# Nanobody mutations at the interface with an Acinetobacter invasion associated locus B family protein

The target was an invasion associated locus B family protein from Acinetobacter.

Target sequence: MSKGPISILHVNHQYIVNIGEKHLKDNPAFIHIDNKEILQEREGLFRNGSELIKQFKGGNYAFTRFQNNKKQLIENKISLDGFTDAFNDMEAQFSKLGADRNYSF

Starting nanobody, numbered sequentially along the chain: QVQLVESGGGLVQPGGSLRLSCAASGFTLSNYGMSWVRQAPGEGFEWVSSIISSGTTSDGDSAKGRFTTSRDDAKNTLYLQMSNLQPEDTGVYYCATAVGFTGFQLFASWGQGTQVTVSS

Structure prediction before any mutation:
Amino acid sequence: MSKGPISILHVNHQYIVNIGEKHLKDNPAFIHIDNKEILQEREGLFRNGSELIKQFKGGNYAFTRFQNNKKQLIENKISLDGFTDAFNDMEAQFSKLGADRNYSF
Amino acid sequence: QVQLVESGGGLVQPGGSLRLSCAASGFTLSNYGMSWVRQAPGEGFEWVSSIISSGTTSDGDSAKGRFTTSRDDAKNTLYLQMSNLQPEDTGVYYCATAVGFTGFQLFASWGQGTQVTVSS
Repeated sequence: MSKGPISILHVNHQYIVNIGEKHLKDNPAFIHIDNKEILQEREGLFRNGSELIKQFKGGNYAFTRFQNNKKQLIENKISLDGFTDAFNDMEAQFSKLGADRNYSF
Repeated sequence: QVQLVESGGGLVQPGGSLRLSCAASGFTLSNYGMSWVRQAPGEGFEWVSSIISSGTTSDGDSAKGRFTTSRDDAKNTLYLQMSNLQPEDTGVYYCATAVGFTGFQLFASWGQGTQVTVSS
């Protein structure tokens, strides 16, 4: 399993989306899909990721940008080809295992 | 009942070592890709390492050379051996079932986490 700038977590009957890692403290991470509006959250933590996931399923490329804790600018262009299949596989794993706990992240 | 339970966290001094455990019940751990992920309070998640069904491991940049992920199939338990711990390793460590996809890490089922604090 290789490093990826986007993490999706299934918790509390919803999805959290986290953009990037090792952020400069309290700084935002930015994401946009294709030519759509740029979205941002502090350290890339979208506690309700439903809109982003909808855009991932319908889009071609995601563009991410953040500053890491060494003040380096990290930018990625990520293909969304195959995203819906991978997401369905994750949902199938969750359904098989059945643990929908009320975690606070 | 399907459950993942992390343990082994604690307070250590810089340079110290800890071994984290993730005990799985209700399913066979080795049938899934598994990951260690960590989060400092109020910050984003950081992928630490993964192990696939075959036993092949992959390490994140922070883990390389310091942390070793392993699995004991007889005990249905995942381990993270951490060495040379530093204050920036402080956070809650989770184990999770995982699906990898280029540019993404998808985490389906989670443990509750175990706190690691590195402070003098």

All structures and binding effects described here were predicted by computation, and none is an experimental finding.

## The CDR3 strand and its surroundings

The first mutant carried Gly103Phe, at a CDR3 glycine whose backbone hydrogen-bonded to that of target Ile6. It scored far below the starting design, which remained the baseline, the best design so far. No reliable complex was predicted, perhaps because a large ring fitted poorly where the two backbones met.

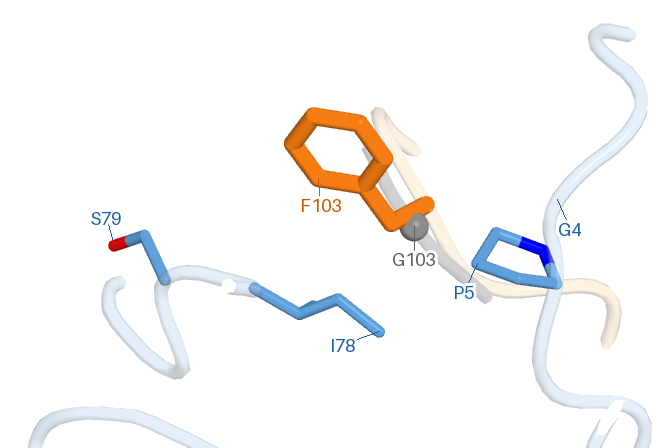
Gly103Phe near target Gly4, Pro5, Ile78 and Ser79, with the old side chain gray, the new one orange and target residues blue. These views use one predicted model apiece and draw its polar contacts as dashes; the description keeps to bonds found in a majority of the models.

Phe101Ala, Thr102Tyr and Phe104Met came together. Phe101 had rested on target Asp81, Gly82, Phe83 and Ala86, Thr102 had grazed Ile78 and Ser79, and Phe104 had occupied a hydrophobic patch formed by Ile6, Ile8, Phe56, Ile78, Leu80 and Phe83. Predicted affinity fell steeply. The binder could not be placed with confidence, and the loss could not be assigned to one mutation.

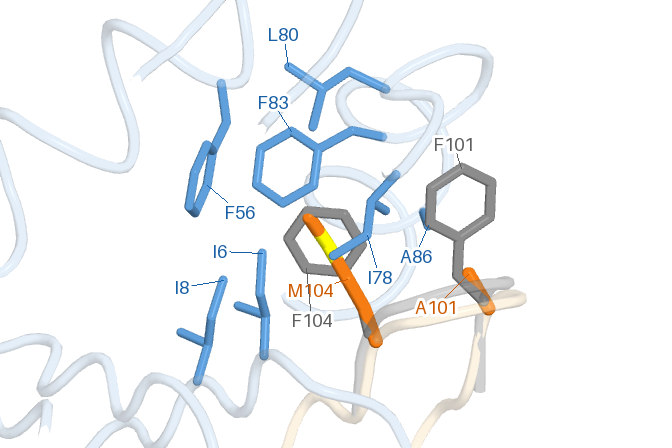
Phe104Met and Phe101Ala with target Ile6, Ile8, Phe56, Phe83 and Ala86.

Thr97Ser removed a methyl group from a CDR3 residue that hydrogen-bonded to target Gln93 and touched Leu97. The mutant scored level with the baseline and was not kept. Serine preserved the hydrogen bond without the leucine contact, suggesting that the methyl contributed little.

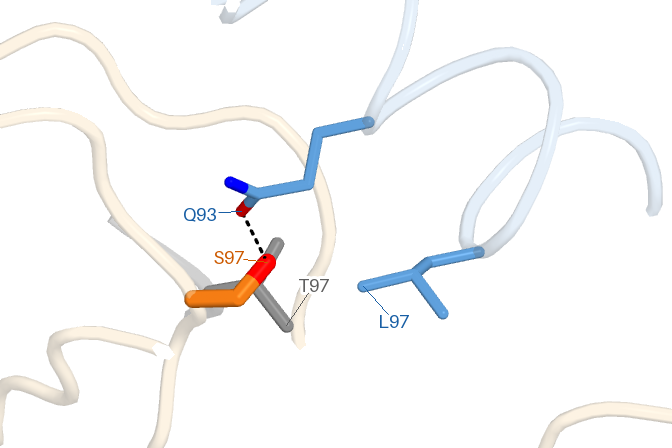
Thr97Ser beside target Gln93 and Leu97.

Gly103Ser, Phe104Gln and Phe107Tyr altered the glycine paired with target Ile6, the ring in the hydrophobic patch, and a residue that touched target Ser7 and bonded through its backbone to Ile8 and His10. The predicted effect was strongly negative, with no dependable pose. A polar amide among nonpolar side chains was a plausible cause, though it was not tested alone.

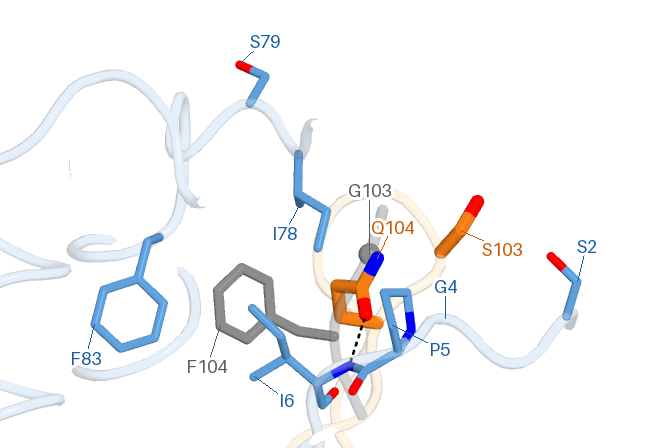
Phe104Gln and Gly103Ser near target Pro5, Ile6, Ile78 and Phe83.

Leu106Ser replaced a side chain lying against target Ile8, Ala86 and Met90. This mutant scored far below the baseline. Its position on the target was unresolved, but a hydroxyl may have been costly to bury in such nonpolar surroundings.

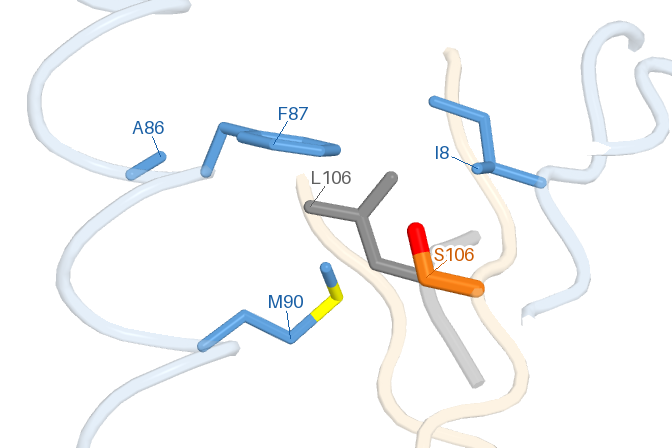
Leu106Ser with target Ile8, Ala86, Phe87 and Met90.

Another mutant combined Tyr32Trp, Thr97Ser and Leu106Phe. Tyr32 in CDR1 and Thr97 had both contacted target Gln93 and Leu97, while Leu106 had faced Ile8, Ala86 and Met90. Predicted affinity fell. Phe106 additionally reached target Phe83 and Phe87, but Trp32 retained only Gln93, and Ser97 had no stable partner. Since Thr97Ser alone had been neutral, the larger rings may have crowded the helix.

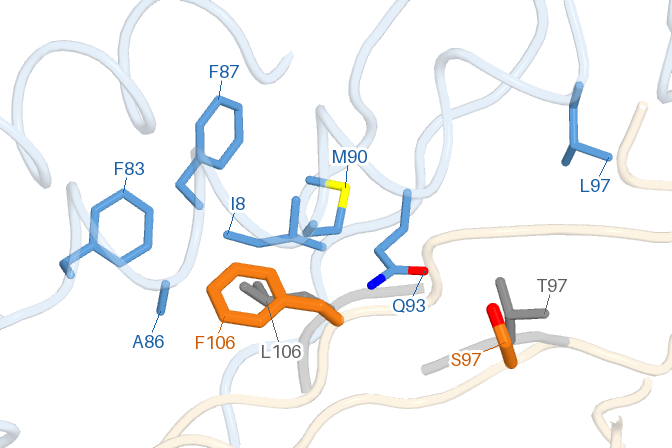
Leu106Phe and Thr97Ser with target Ile8, Phe87, Met90, Gln93 and Leu97.

## The target's helix and amino terminus

Ser109Asn changed a CDR3 residue that only brushed target Phe94 and Leu97. The predicted effect was positive, and the mutant became the baseline. Asn109 lay against target Leu97, and binder Thr97 and Val99 gained contact with Phe94, so the loop may have settled more closely on the helix.

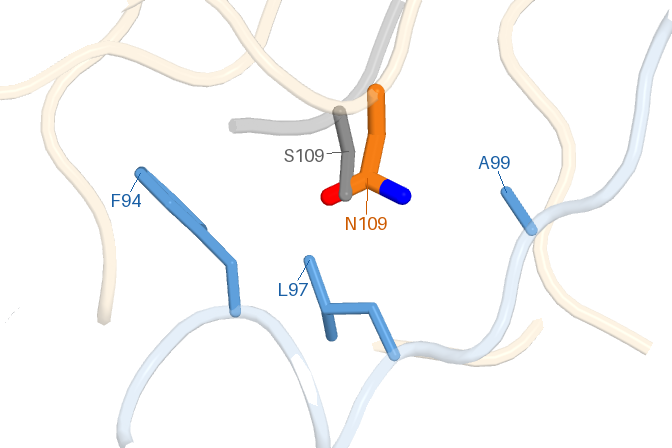
Ser109Asn beside target Phe94, Leu97 and Ala99.

In CDR2, Ile52Phe enlarged a side chain that touched target Met1. Predicted affinity was essentially unchanged, and the baseline stood. The ring found no lasting partner and the salt bridge from binder Asp61 to target Lys3 disappeared, implying that neither original contact was critical.

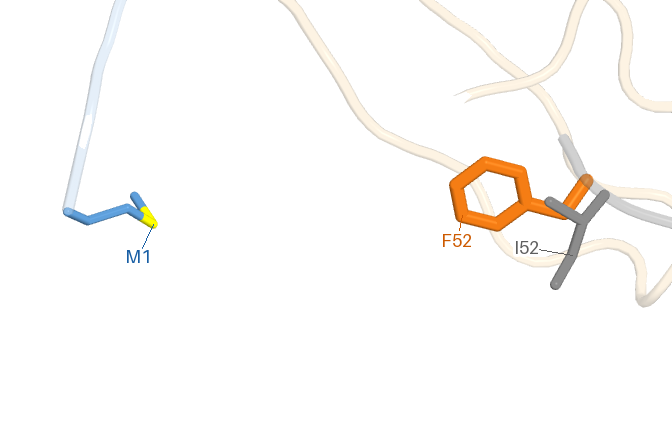
Ile52Phe near target Met1.

Gln105Phe replaced a CDR3 residue that touched target Ser2 and hydrogen-bonded to its backbone, while pairing its own backbone with Ile6 and Ile8. The mutant scored below the baseline. The pairing survived and the ring lay on target Ser2 and Lys3, but the bond to Ser2 was lost, as were the contacts of binder Thr97 and Val99 with target Phe94. A rigid ring here may have shifted the loop.

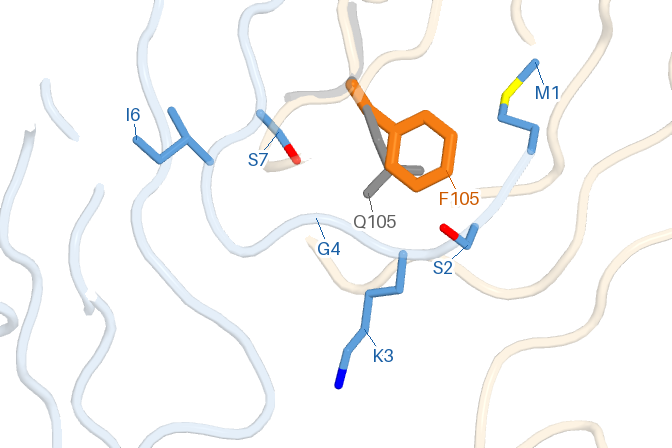
Gln105Phe with target Ser2, Lys3, Ile6 and Ser7.

Gly103Phe was then made on the Asn109 baseline, where the glycine still paired with target Ile6. Predicted affinity fell. This time a complex was modelled, with the backbone bond intact and the ring against target Ser2, Asn76 and Ile78. Binder Phe104 lost target Ile8, however, suggesting that the added bulk displaced its neighbour.

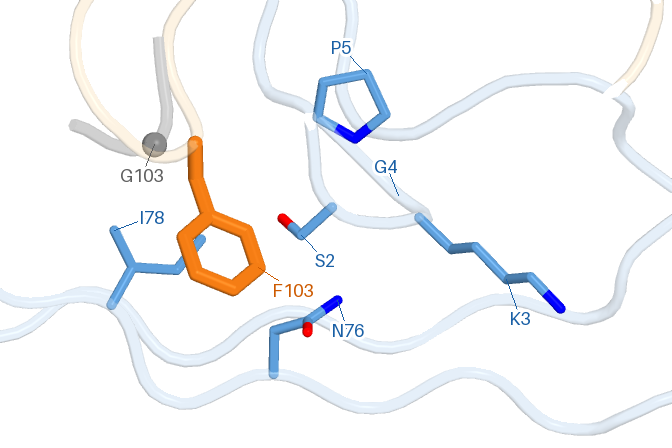
Gly103Phe among target Ser2, Pro5, Asn76 and Ile78.

Ile52Arg put a positive charge in place of the isoleucine touching target Met1. The predicted effect was neutral, so the mutation was not retained. Like phenylalanine, arginine made no persistent contact, consistent with a peripheral position.

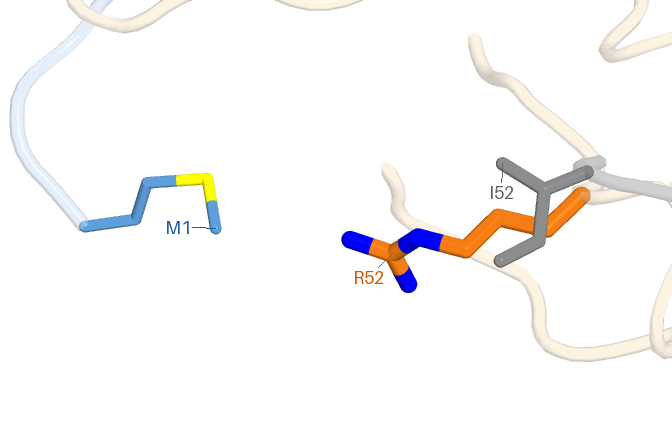
Ile52Arg near target Met1.

Ser35His enlarged a CDR1 residue with no regular target contact. The mutant scored far below the baseline. Histidine reached target Met1, while binder Val99 lost target Phe94 and binder Trp110 lost target Val11. Position 35 usually lies beneath CDR3 in nanobodies, so the larger side chain may have disturbed the loop's support.

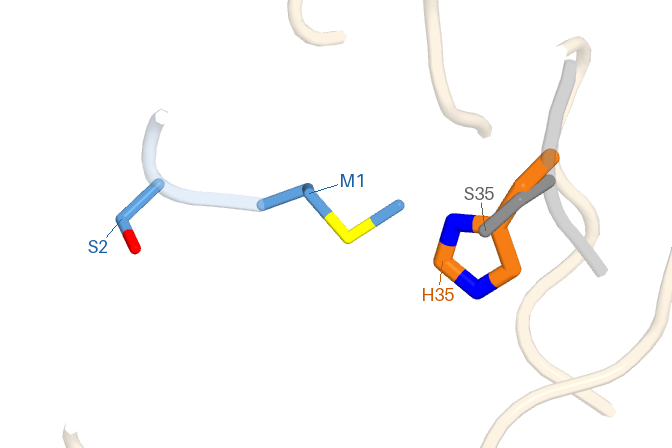
Ser35His beside target Met1 and Ser2.

## The hydrophobic patch and the strand edge

Phe104Val shrank the side chain that contacted target Ile6, Ile8, Phe56, Ile78, Leu80 and Phe83. Predicted affinity barely moved, and phenylalanine was kept. Valine touched only Ile6 and Phe83, so the patch apparently accepted a smaller nonpolar occupant.

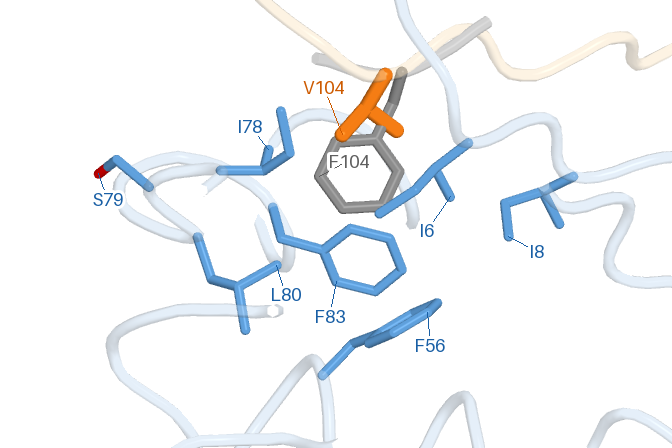
Phe104Val with target Ile6, Ile8, Phe56, Ile78, Leu80 and Phe83.

Gly103Tyr returned to the glycine bonded to target Ile6. The predicted effect was negative. Tyrosine kept that bond and touched target Ser2, Lys3 and Ile78, but binder Trp47 lost Lys3. As with phenylalanine, new contacts seemed not to offset the bulk or the loss of glycine's flexibility.

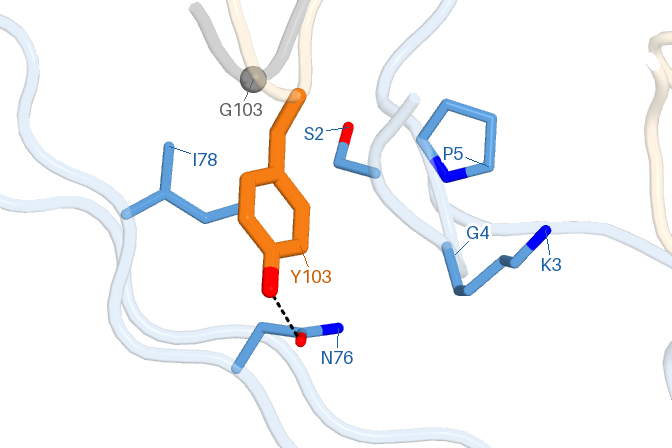
Gly103Tyr among target Ser2, Lys3, Asn76 and Ile78.

Leu106Ala shortened a side chain that by then lay against target Ile8, Met90 and Phe94. Predicted affinity rose sharply, and this mutant became the baseline. Alanine still touched Met90 and Phe94, and binder Gln105 gained a hydrogen bond to target Ser7. A methyl group may have allowed a closer fit without the polarity of serine, although the serine mutant had lacked Asn109 and was not strictly comparable.

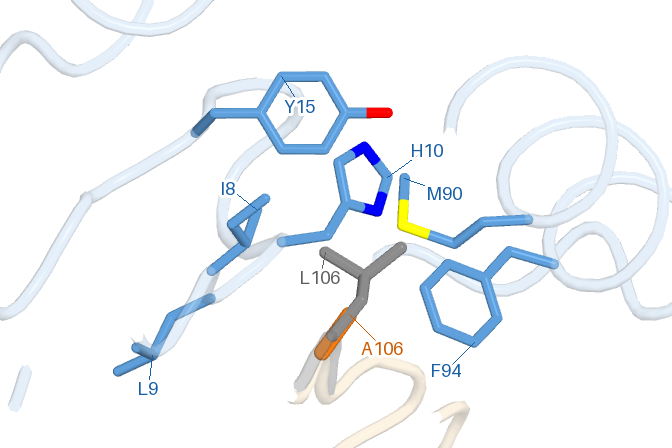
Leu106Ala with target Ile8, His10, Tyr15, Met90 and Phe94.

Gln105Met removed the amide now bonded to target Ser7, at a residue whose backbone paired with Ile6 and Ile8. The mutant scored about the same as the baseline and was set aside. Only the backbone bonds remained, suggesting that the amide was dispensable and that a flexible chain fitted better than the earlier ring.

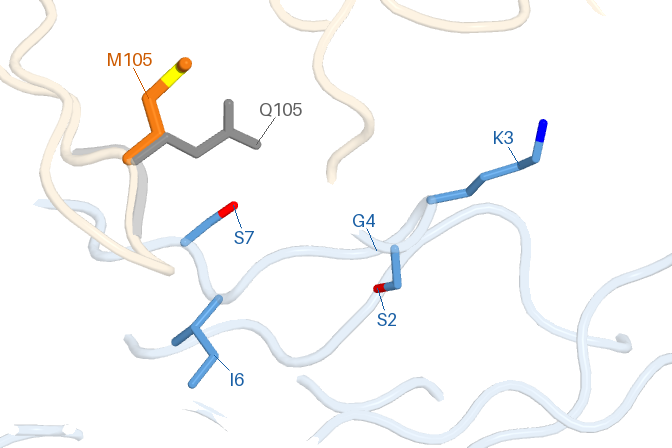
Gln105Met near target Ser2, Lys3, Ile6 and Ser7.

Ser35Asp, Val99Leu and Phe104Ile were introduced together. Ser35 had made slight contact with target Met1, Val99 had touched Met90 and Phe94, and Phe104 had filled the hydrophobic patch. Predicted affinity fell substantially. Yet Asp35 formed a salt bridge with target Lys3, Leu99 added Gln93, and Ile104 stayed in the patch, though away from Phe56 and Leu80. The contacts did not explain so large a loss, but the histidine mutant made position 35 a suspect.

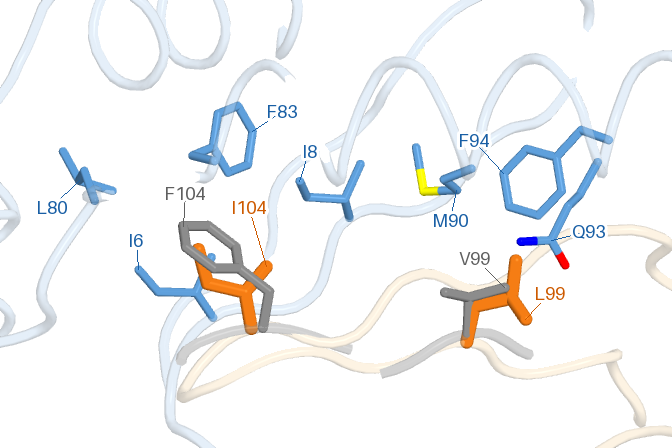
Phe104Ile and Val99Leu with target Ile6, Ile8, Phe83, Met90, Gln93 and Phe94.

The next mutant joined Ser54Asp, Gln105Met and Ala108Tyr. Ser54 in CDR2 had no steady partner, Gln105 bonded to target Ile6, Ser7 and Ile8, and Ala108 touched His10 and Phe94. It scored above the baseline and replaced it. Asp54 stayed clear of the target, while Met105 kept its backbone bonds and lay along target Met1, Ser2 and Lys3. Tyr108 formed a backbone hydrogen bond to target His10 and also contacted Tyr15, Met90, Glu91, Phe94 and Ser95. With Gln105Met neutral alone, tyrosine bridging strand and helix was the likeliest explanation, though it was never isolated.

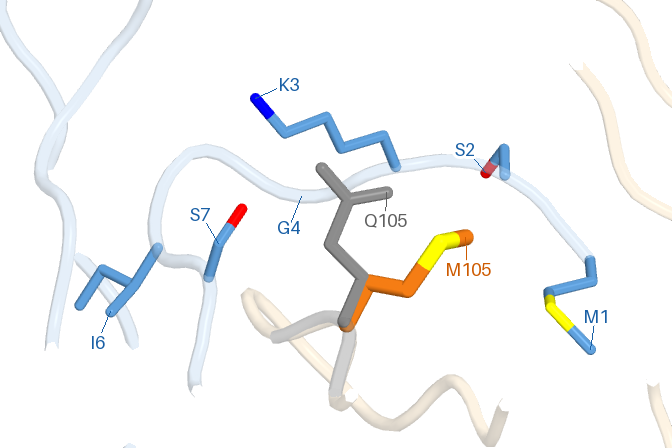
Gln105Met with target Met1, Ser2, Lys3, Ile6 and Ser7.

Asn109Leu changed a residue now in only marginal contact with target Phe94, Leu97 and Gly98. The predicted effect was negligible, and asparagine stayed. Leucine merely skimmed Leu97, so its hydrophobicity probably had little to act on.

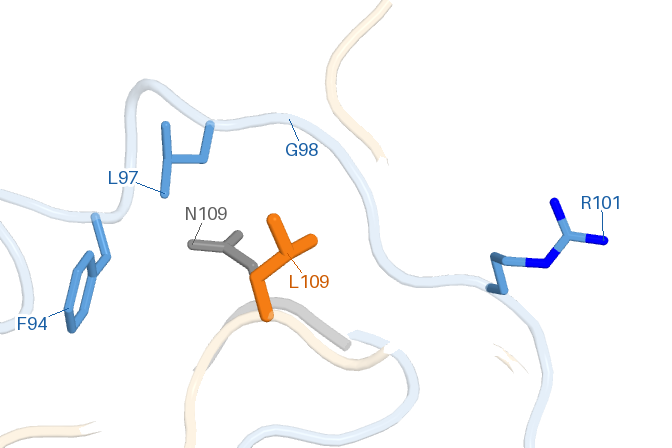
Asn109Leu beside target Phe94, Leu97, Gly98 and Arg101.

## What the target wants from a binder

The best design carried Ser54Asp, Gln105Met, Leu106Ala, Ala108Tyr and Ser109Asn. It had a confidently predicted interface and scored far above the starting nanobody.

Final sequence: QVQLVESGGGLVQPGGSLRLSCAASGFTLSNYGMSWVRQAPGEGFEWVSSIISDGTTSDGDSAKGRFTTSRDDAKNTLYLQMSNLQPEDTGVYYCATAVGFTGFMAFYNWGQGTQVTVSS

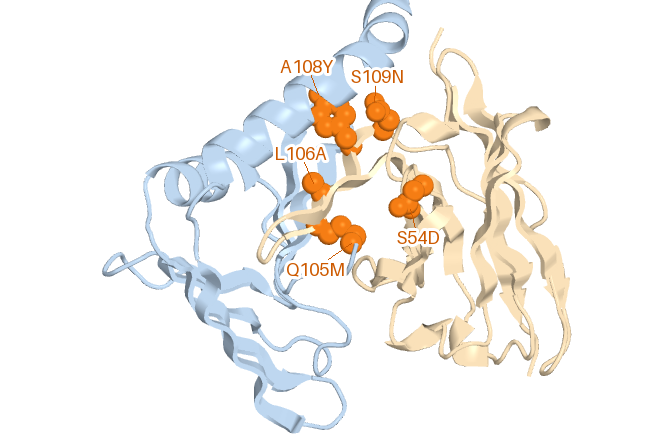
The whole final complex, with the target pale blue, the binder pale orange and side chains that differ from the start as orange spheres.

The predictions favored a CDR3 that paired its backbone, at positions 103, 105 and 107, with target Ile6, Ile8 and His10. Along this strand they preferred glycine at 103, a nonpolar residue at 104 against target Ile6 and Phe83, flexible glutamine or methionine at 105, and small, nonpolar alanine at 106. Against the helix bearing target Met90 and Phe94, the best design presented Val99 and Tyr108, with Phe101 on target Phe83 and Ala86. Asparagine at 109 scored above serine, and leucine later matched it, while position 52 tolerated varied chemistry.

The predictions disfavored aromatic rings at binder positions 103 and 105, serine at 106 and histidine at 35. Glutamine at 104, phenylalanine at 106 and aspartate at 35 were also suspect, though they appeared only in combinations. Overall, predicted affinity seemed to depend more on how well CDR3 fitted between the target's strand and helix than on how much its side chains touched.